# Mutational analysis of a minibinder against an ancillary SecYEG translocon subunit

The starting design was a 63-residue minibinder directed at an ancillary SecYEG translocon subunit from Roseateles.

Target sequence: MASHLDLEEQEQLEQLKAFWNRWGNAIVWVLTVCLLGYAGWVGWNIWQRNKGAEASVLFVQLERAAKNGDLNGGQGLWAQLQKNYSSTAYAAQGALLTAKLQLDKGKTDEAKASLAWATANASEPAYADIARLRLAALQMDAKQLDEAGKTLDGVKGSDFAPLVADRRGDLALLQNKPDQAKVEFKKAYDGMDKQLDYRRLVEVKLASLGVAVDADANKGAAP

Starting binder sequence: QLSLEELIEMLRRAGPANNIEAFEDIRRASRDDAEEAEAYYLRKVLRRIRPERGDDDDDDDVV

Folding the sequences together gives this model.
Amino acid sequence: MASHLDLEEQEQLEQLKAFWNRWGNAIVWVLTVCLLGYAGWVGWNIWQRNKGAEASVLFVQLERAAKNGDLNGGQGLWAQLQKNYSSTAYAAQGALLTAKLQLDKGKTDEAKASLAWATANASEPAYADIARLRLAALQMDAKQLDEAGKTLDGVKGSDFAPLVADRRGDLALLQNKPDQAKVEFKKAYDGMDKQLDYRRLVEVKLASLGVAVDADANKGAAP
Amino acid sequence: QLSLEELIEMLRRAGPANNIEAFEDIRRASRDDAEEAEAYYLRKVLRRIRPERGDDDDDDDVV
Repeated sequence: MASHLDLEEQEQLEQLKAFWNRWGNAIVWVLTVCLLGYAGWVGWNIWQRNKGAEASVLFVQLERAAKNGDLNGGQGLWAQLQKNYSSTAYAAQGALLTAKLQLDKGKTDEAKASLAWATANASEPAYADIARLRLAALQMDAKQLDEAGKTLDGVKGSDFAPLVADRRGDLALLQNKPDQAKVEFKKAYDGMDKQLDYRRLVEVKLASLGVAVDADANKGAAP
Repeated sequence: QLSLEELIEMLRRAGPANNIEAFEDIRRASRDDAEEAEAYYLRKVLRRIRPERGDDDDDDDVV
């Protein structure tokens, strides 16, 4: 009597053990890998937050060096941001700030290098696009027109399209293509927010090329 | 540094001719104004990614 129930329970226990022996190791293995992956991800996030705080201190010091015109101090702080804090948003901002300091001190080749680093390494794509806009301007100063065109073509953020068009207009003038410059400046003017004072400069560039646009300088302005 | 109004007047005085040197001088002198325009659009991009003052996203304003 009891042996039949024990046998049936034993058979179901054997089937459960066989299923667990076949799939249990895989289930445990998958859970272990997921747990280790999650723990690694959590640890990485904490480490990145600490890096961000450290980078912010260096960035504030770099801002001070740039304000004081301290090229040597600024470049040392930038080297630390670049080497040890490249994954932080402050690294790209530091690259932009250092490039401006280098330009103010006549170090154009070093400024191009700092901007190029930001185009390739910025953690936020918008900062990479800013770096591309600025790098292209320096490439135009150096008469590297093909490189400037390629750099401008690399801008990915559609929000920067009016600025890209303005830079392409400047490039077209350097290439002795004034008809193309008119097209690009018109594109920049039409796409640029009306509240932006820089839009007035684009309007005058168009006027200098013989292109009149609707002027709305007094429209919606408060006294 | 030249103001934006001074830059505009310099370009207007250069006339309607295709004067590459005048455009290049203005471009270099307006670098800070171009960077302000860049900052304007950067703020718009960053605000969209992390809206601090959106109607739905204020976390400390209603206590």

The binder lay with two helices against a largely helical target surface. On the first, Leu4, Ile8 and Leu11 covered the target stretch from Asp197 to Lys205. On the second, Arg27 and Arg28 paired with target Asp141, Glu38 paired with target Arg134 and Arg167, and Tyr41 rested against target Phe160, Leu163 and Leu196.

All structures and outcomes described here are model predictions, untested by experiment. Each round mutated the best design so far, called the reference, and was compared with it.

## Round 1: P16R, D33N, E35D and A39V

Predicted binding was stronger with these four mutations, and the variant became the reference. Binder Asp35 kept the salt bridge that glutamate had made to target Lys100 and added one to Arg134. Binder Asn33 retained contact with target Tyr198 and reached Leu201, while removing a negative charge near target Asp197. Binder Arg16 and Val39 contributed little direct contact. Either polar substitution could have helped, but neither was tested alone.

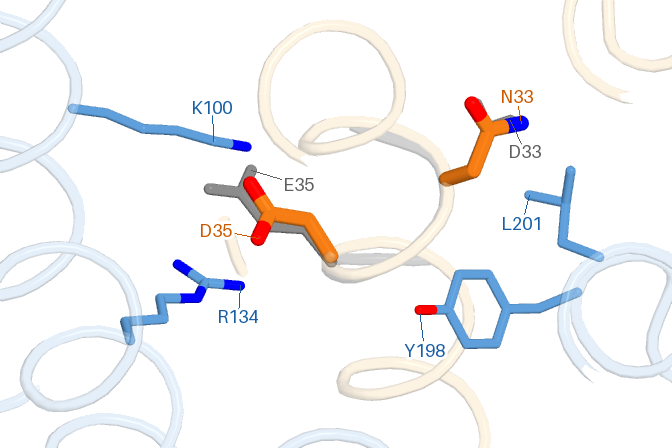
E35D and D33N with target Lys100, Arg134, Tyr198 and Leu201, showing old side chains in gray, new ones in orange and target residues in blue. Dashes in these pictures mark polar contacts in a single prediction; a bond that most other predictions lack is treated as absent in the text.

## Round 2: M10E and V62N

M10E with V62N left predicted binding essentially unchanged, and the reference was retained. Binder position 10 had no stable target contact as either residue. In the binder's tail, Asn62 exchanged valine's packing against target Tyr127 for a hydrogen bond to Glu63, apparently an even trade.

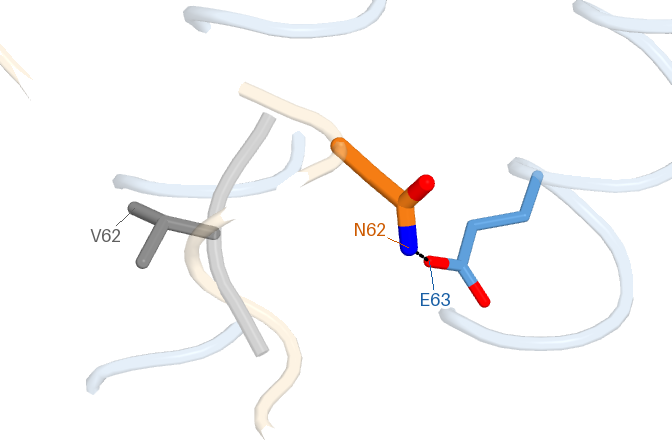
V62N near target Glu63, with the old binder laid onto the new pose.

## Round 3: D35S and A37V

This pair made no clear difference to predicted affinity and was not kept. Binder Ser35 gave up the salt bridges to target Lys100 and Arg134, while the larger Val37 added contact with target Leu163 alongside Tyr198. Either the bridges mattered little or the added packing offset their loss.

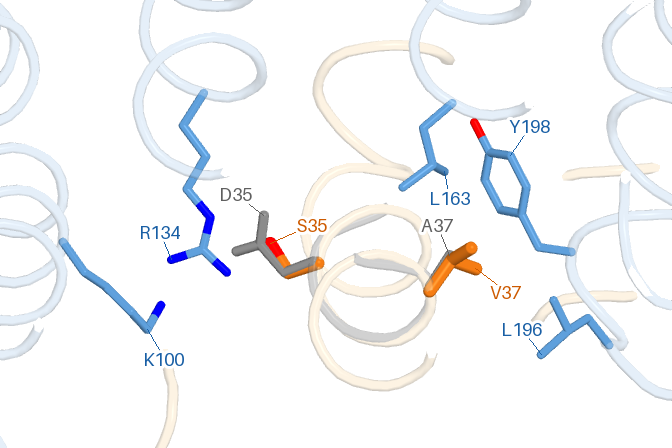
A37V and D35S with target Lys100, Arg134, Leu163, Leu196 and Tyr198.

## Round 4: F23Y, R27Q, L42F and L46Y

Together these mutations were computed to be strongly unfavorable and were discarded. Binder Gln27 still lay against target Asp170 but, being neutral, lost arginine's salt bridge to Asp141. Binder Tyr23 stayed on target Leu173, Phe42 met the same target residues as leucine had (Ala126, Tyr127 and Ile130), and Tyr46 found no stable partner. The lost charge pair and the added aromatic bulk were both possible causes.

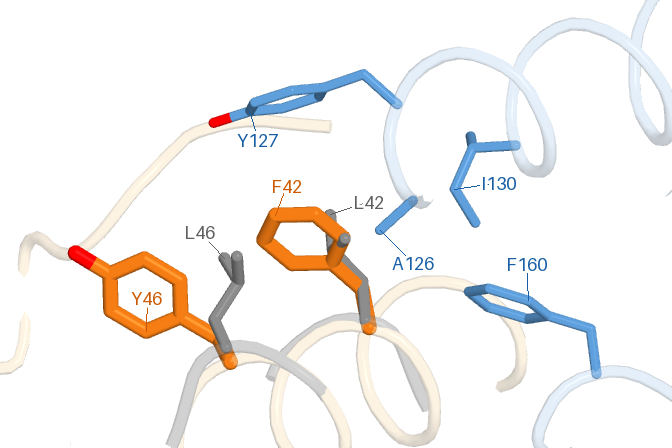
L42F and L46Y with target Ala126, Tyr127, Ile130 and Phe160.

## Round 5: I26T and N33K

Predicted binding was improved by I26T and N33K, which were carried forward in a new reference. Binder Lys33 gave up asparagine's packing on target Tyr198 and Leu201 and formed a salt bridge with Asp197. Binder position 26 made no lasting contact before or after. A positive charge beside a target carboxylate was the likelier explanation, although an indirect effect of Thr26 could not be excluded.

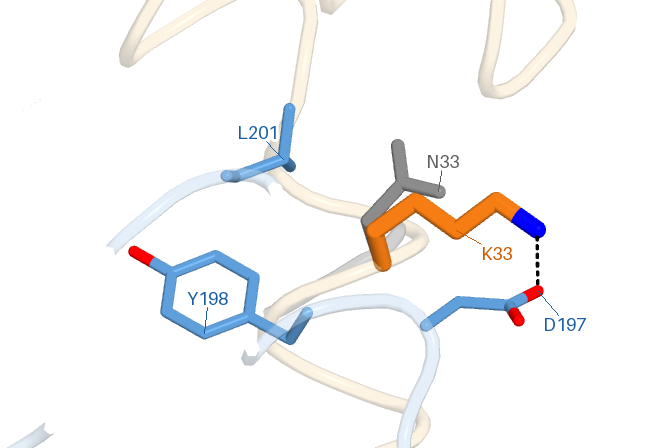
N33K with target Asp197, Tyr198 and Leu201.

## Round 6: Y41L and V62I

With Y41L and V62I, predicted affinity was about the same, so the reference stood. Binder Leu41 preserved packing on target Phe160 and Leu163 but lost tyrosine's contact with Leu196 and its hydrogen bond to the Asp193 backbone. Binder Ile62 only grazed target Tyr127. Nonpolar contact thus seemed sufficient at position 41.

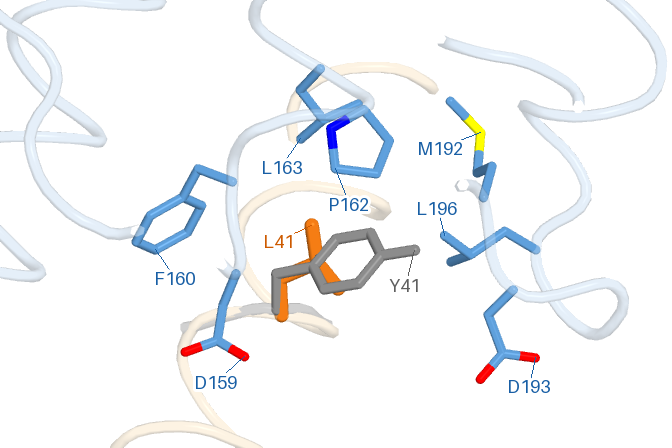
Y41L with target Phe160, Leu163, Asp193, Leu196 and neighboring residues.

## Round 7: E5D and V62N

These mutations were computed to be neutral and were not adopted. Binder Asp5, one methylene shorter than glutamate, lost the salt bridge to target Arg200. Binder Asn62 again left target Tyr127 to hydrogen bond with Glu63. Neither original contact appeared essential.

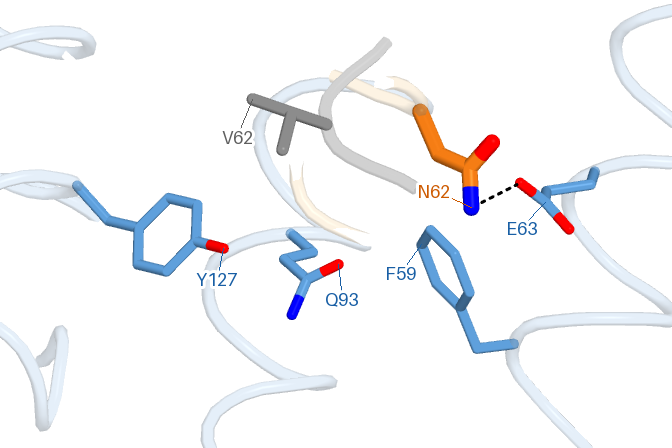
V62N with target Phe59, Glu63, Gln93 and Tyr127.

## Round 8: R27N, A34V, A37P and R48Q

Predicted binding was weaker for this combination, which was dropped. Binder Asn27 hydrogen bonded to target Asp170 and Lys205, in place of arginine's links to Asp141 and the Ala137 backbone. Binder Gln48 lost the salt bridge to target Asp159. Binder Val34 and Pro37 gained contact with target Arg167 and Leu163, respectively, but proline lacks the backbone NH that a helix normally needs. Helix strain, the lost charge pairs or both may have outweighed the new contacts.

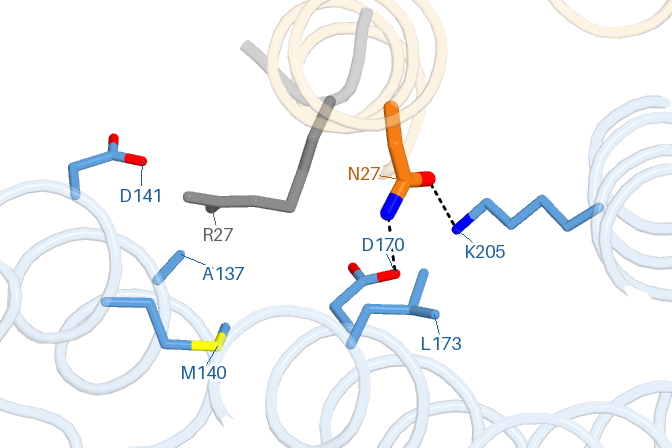
R27N with target Ala137, Met140, Asp141, Asp170, Leu173 and Lys205.

## Round 9: K33D and D61V

K33D with D61V was predicted to weaken binding greatly and was rejected. Binder Asp33 lost lysine's salt bridge to target Asp197 and made no stable contact. The binder also shifted, its Leu11 leaving target Leu201 and Lys205. Since binder position 61 was marginal to the interface as either residue, repulsion between Asp33 and target Asp197 was the more plausible cause.

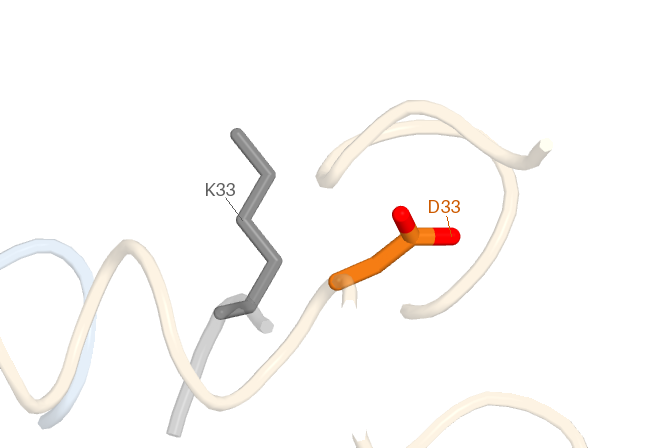
K33D with the old binder laid onto the new pose and no target residue close enough to be drawn.

## Round 10: K33E and V62L

Predicted affinity was far lower with K33E and V62L, and the reference remained. The complex could not be modelled with confidence, so no new contacts could be assigned. In the reference, binder Lys33 paired with target Asp197 and Val62 rested on target Tyr127. Position 62 had already tolerated asparagine and isoleucine, which again pointed to the charge reversal at 33.

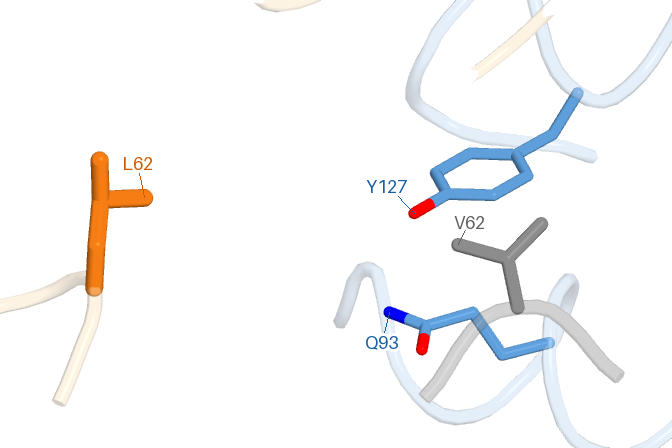
V62L with target Gln93 and Tyr127, the variant laid onto the earlier design's pose.

## Round 11: L4H and R27Y

These two mutations sharply reduced predicted binding and were not retained. Binder Tyr27 kept only a neutral hydrogen bond to target Asp141, lost the Ala137 backbone bond and packed on Asp170 and Leu174. Binder His4 hydrogen bonded to the backbone of target Asp197 but lost leucine's contact with Arg200, and the binder's Lys33 bridge disappeared. A rigid ring may have fitted poorly at either site, though the contacts did not fully explain so large a decline.

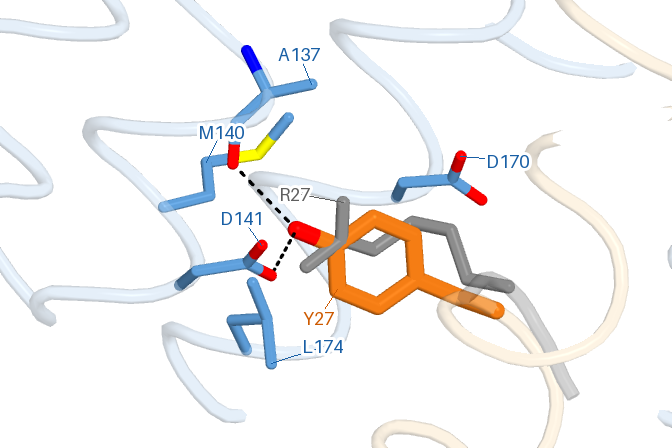
R27Y with target Ala137, Met140, Asp141, Asp170 and Leu174.

## Round 12: Y41F and I49F

Predicted binding was unchanged by Y41F and I49F, and the variant was set aside. Lacking the hydroxyl, binder Phe41 lost the hydrogen bond to the target Asp193 backbone, but it kept tyrosine's packing and extended it to Pro162 and Met192. Binder position 49 went from brushing target Glu124 to no stable contact. The hydroxyl again appeared dispensable.

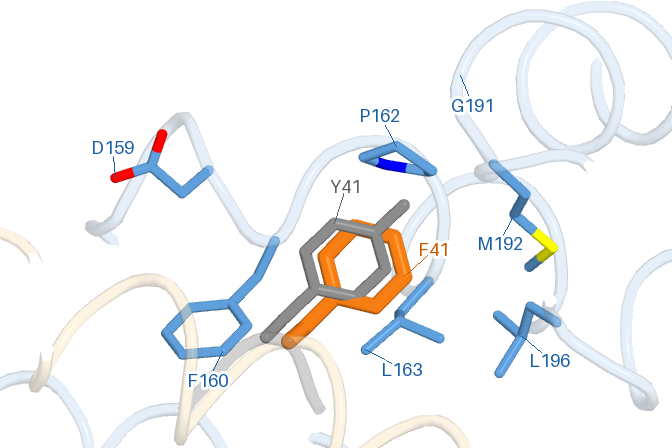
Y41F with target Phe160, Pro162, Leu163, Met192, Leu196 and neighboring residues.

## Round 13: E5D and A37V

Combining E5D and A37V had little effect on predicted affinity, leaving the reference in place. Binder Asp5 lost contact with target Arg200, and Val37 traded target Leu196 for Leu163 while staying on Tyr198. Binder Lys33 moved from target Asp197 onto Tyr198, suggesting that its value did not depend on one fixed salt bridge.

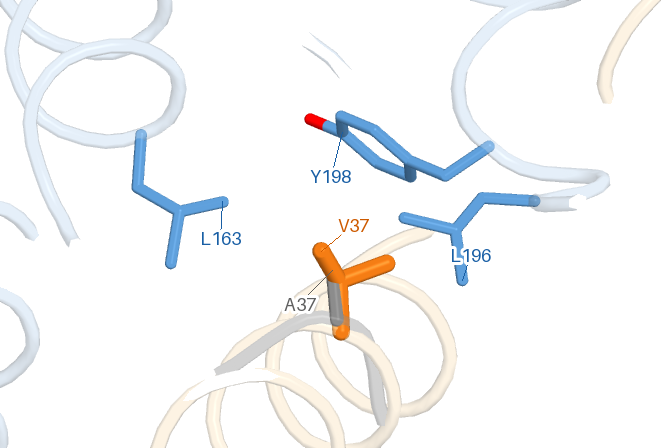
A37V with target Leu163, Leu196 and Tyr198.

## Round 14: R12I, Y40L, Y41F and R48Y

This set was computed to be roughly neutral and was not carried forward. Binder Leu40 lost tyrosine's hydrogen bonds to target Asp193 and Gln195, Tyr48 lost the bridge to target Asp159, and the Lys33 bridge was again absent. Binder Ile12, like arginine, scarcely reached target Val204. Binder Phe41 still covered target Phe160 and Leu163, so that packing may have mattered more than the surrounding polar bonds.

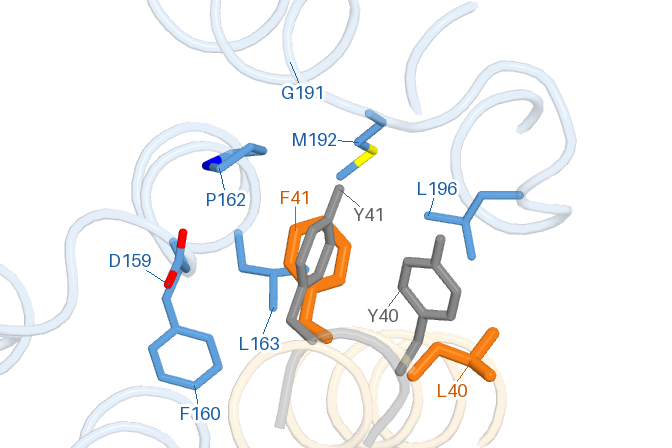
Y41F and Y40L with target Asp159, Phe160, Pro162, Leu163, Leu196 and neighboring residues.

## Round 15: L7Y and Y41D

L7Y and Y41D were predicted to weaken binding and were discarded. Binder position 7 stayed at the fringe of target Leu201. Binder Asp41 kept contact with target Phe160 but lost Leu163, Leu196 and the Asp193 backbone bond. Because leucine and phenylalanine had been tolerated here, the likely cost was a short, charged side chain on a hydrophobic patch flanked by target Asp159 and Asp193.

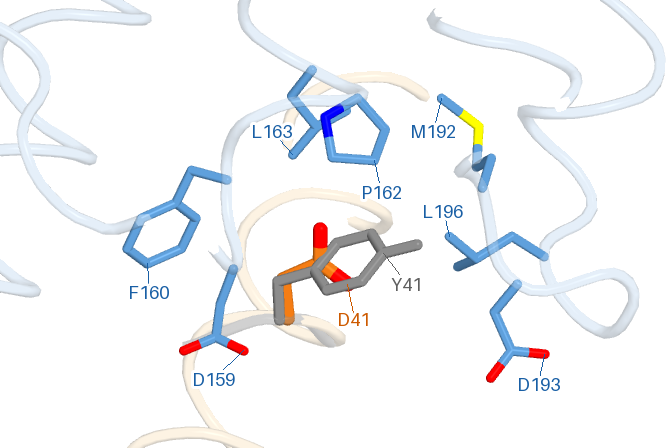
Y41D with target Asp159, Phe160, Leu163, Asp193, Leu196 and neighboring residues.

## Round 16: R28Q and V63T

No appreciable change in predicted binding followed R28Q and V63T, and the reference was kept. Binder Gln28 replaced the salt bridge to target Asp141 with a hydrogen bond, while the more polar Thr63 lost valine's packing on target Leu96 and Leu97. A new bridge between binder Asp32 and target Lys100 may have compensated.

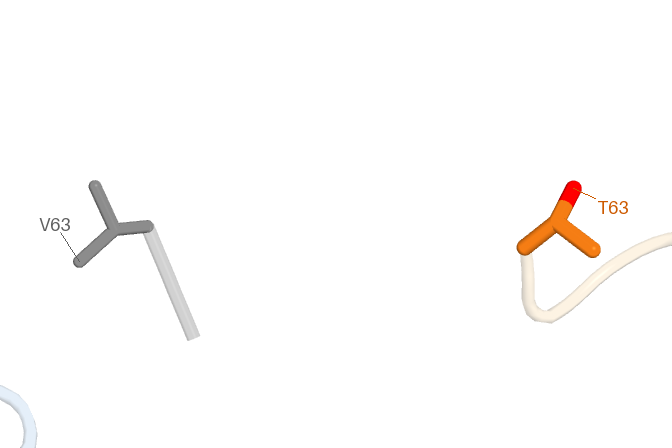
V63T with the old binder laid onto the new pose and no target residue close enough to be drawn.

## Round 17: L4I, R27L, D61F and V63I

Predicted affinity stayed level with these four mutations, which were not adopted. Binder Leu27 lost arginine's bonds to target Asp141 and Ala137, keeping only contact with Asp170. Binder Ile4 remained on target Asp197 and Leu201, and Phe61 was peripheral. Binder Ile63 extended its packing beyond target Leu96 and Leu97 to Gln93 and Tyr127, and its backbone hydrogen bonded to Lys100 and Arg134. Those gains may have masked a cost at position 27, but Arg27 was evidently not indispensable.

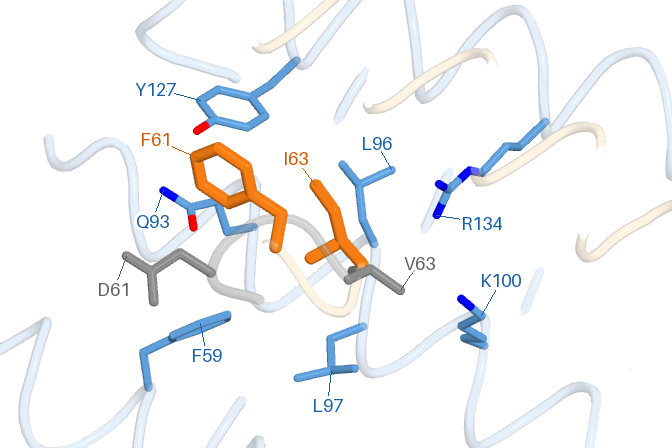
V63I and D61F with target Phe59, Gln93, Leu96, Leu97, Lys100, Tyr127 and Arg134.

## Round 18: G15L and K44R

G15L with K44R left predicted binding much as it was, and the reference stood. Where binder Gly15 had only skimmed target Ser208, leucine packed on Val204, Lys205 and Ser208. Binder Arg44 lost lysine's salt bridge to target Asp193, and binder Phe23 displaced Ile20 as the contact for target Leu173 and Leu174. The gains and losses apparently balanced.

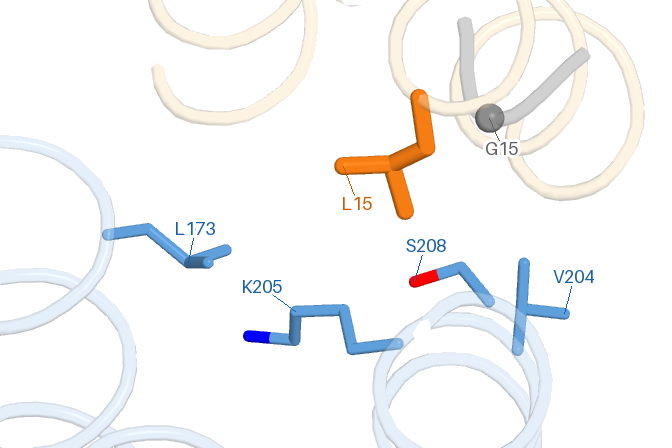
G15L with target Leu173, Val204, Lys205 and Ser208.

## Final design

The best design came from round 5 and differed from the start by P16R, I26T, D33K, E35D and A39V. Its predicted binding was much stronger than that of the starting design, and its interface was modelled with confidence.

Final binder sequence: QLSLEELIEMLRRAGRANNIEAFEDTRRASRDKADEAEVYYLRKVLRRIRPERGDDDDDDDVV

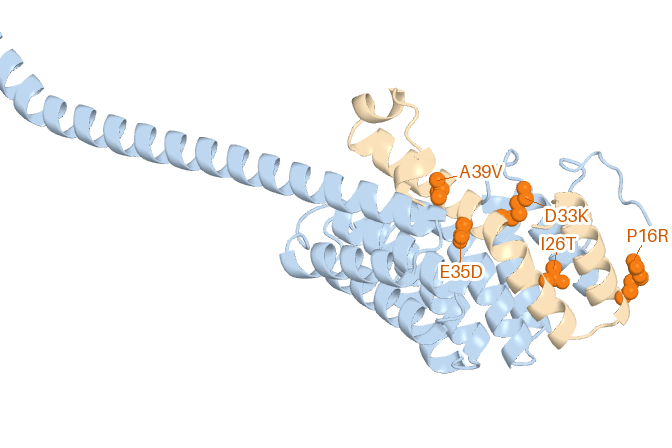
The final complex, with the target in pale blue, the binder in pale orange and side chains that differ from the start as orange spheres.

## What the predictions favor

The predictions favored lysine at binder position 33, beside target Asp197, and a sizeable hydrophobic side chain (tyrosine, phenylalanine or leucine) at position 41, over target Phe160 and Leu163. Arginine was the safest choice at 27, facing target Asp141 and Asp170, although leucine was tolerated alongside other mutations.

The interface also rested on nonpolar binder residues at 4, 8 and 11 along target Arg200 to Lys205, and on Leu42 against target Ala126, Tyr127 and Ile130. Binder Glu38 paired with target Arg134 and Arg167 but was never varied. Polar contacts from binder positions 5, 28, 35, 40, 44 and 48 appeared replaceable, as did the tail residues 62 and 63.

The clearest features to avoid were acidic residues at binder positions 33 and 41. Glutamine, asparagine or tyrosine at 27, histidine at 4 and proline at 37 also occurred only in variants with weaker predicted binding, though always with other mutations that could have shared the cost.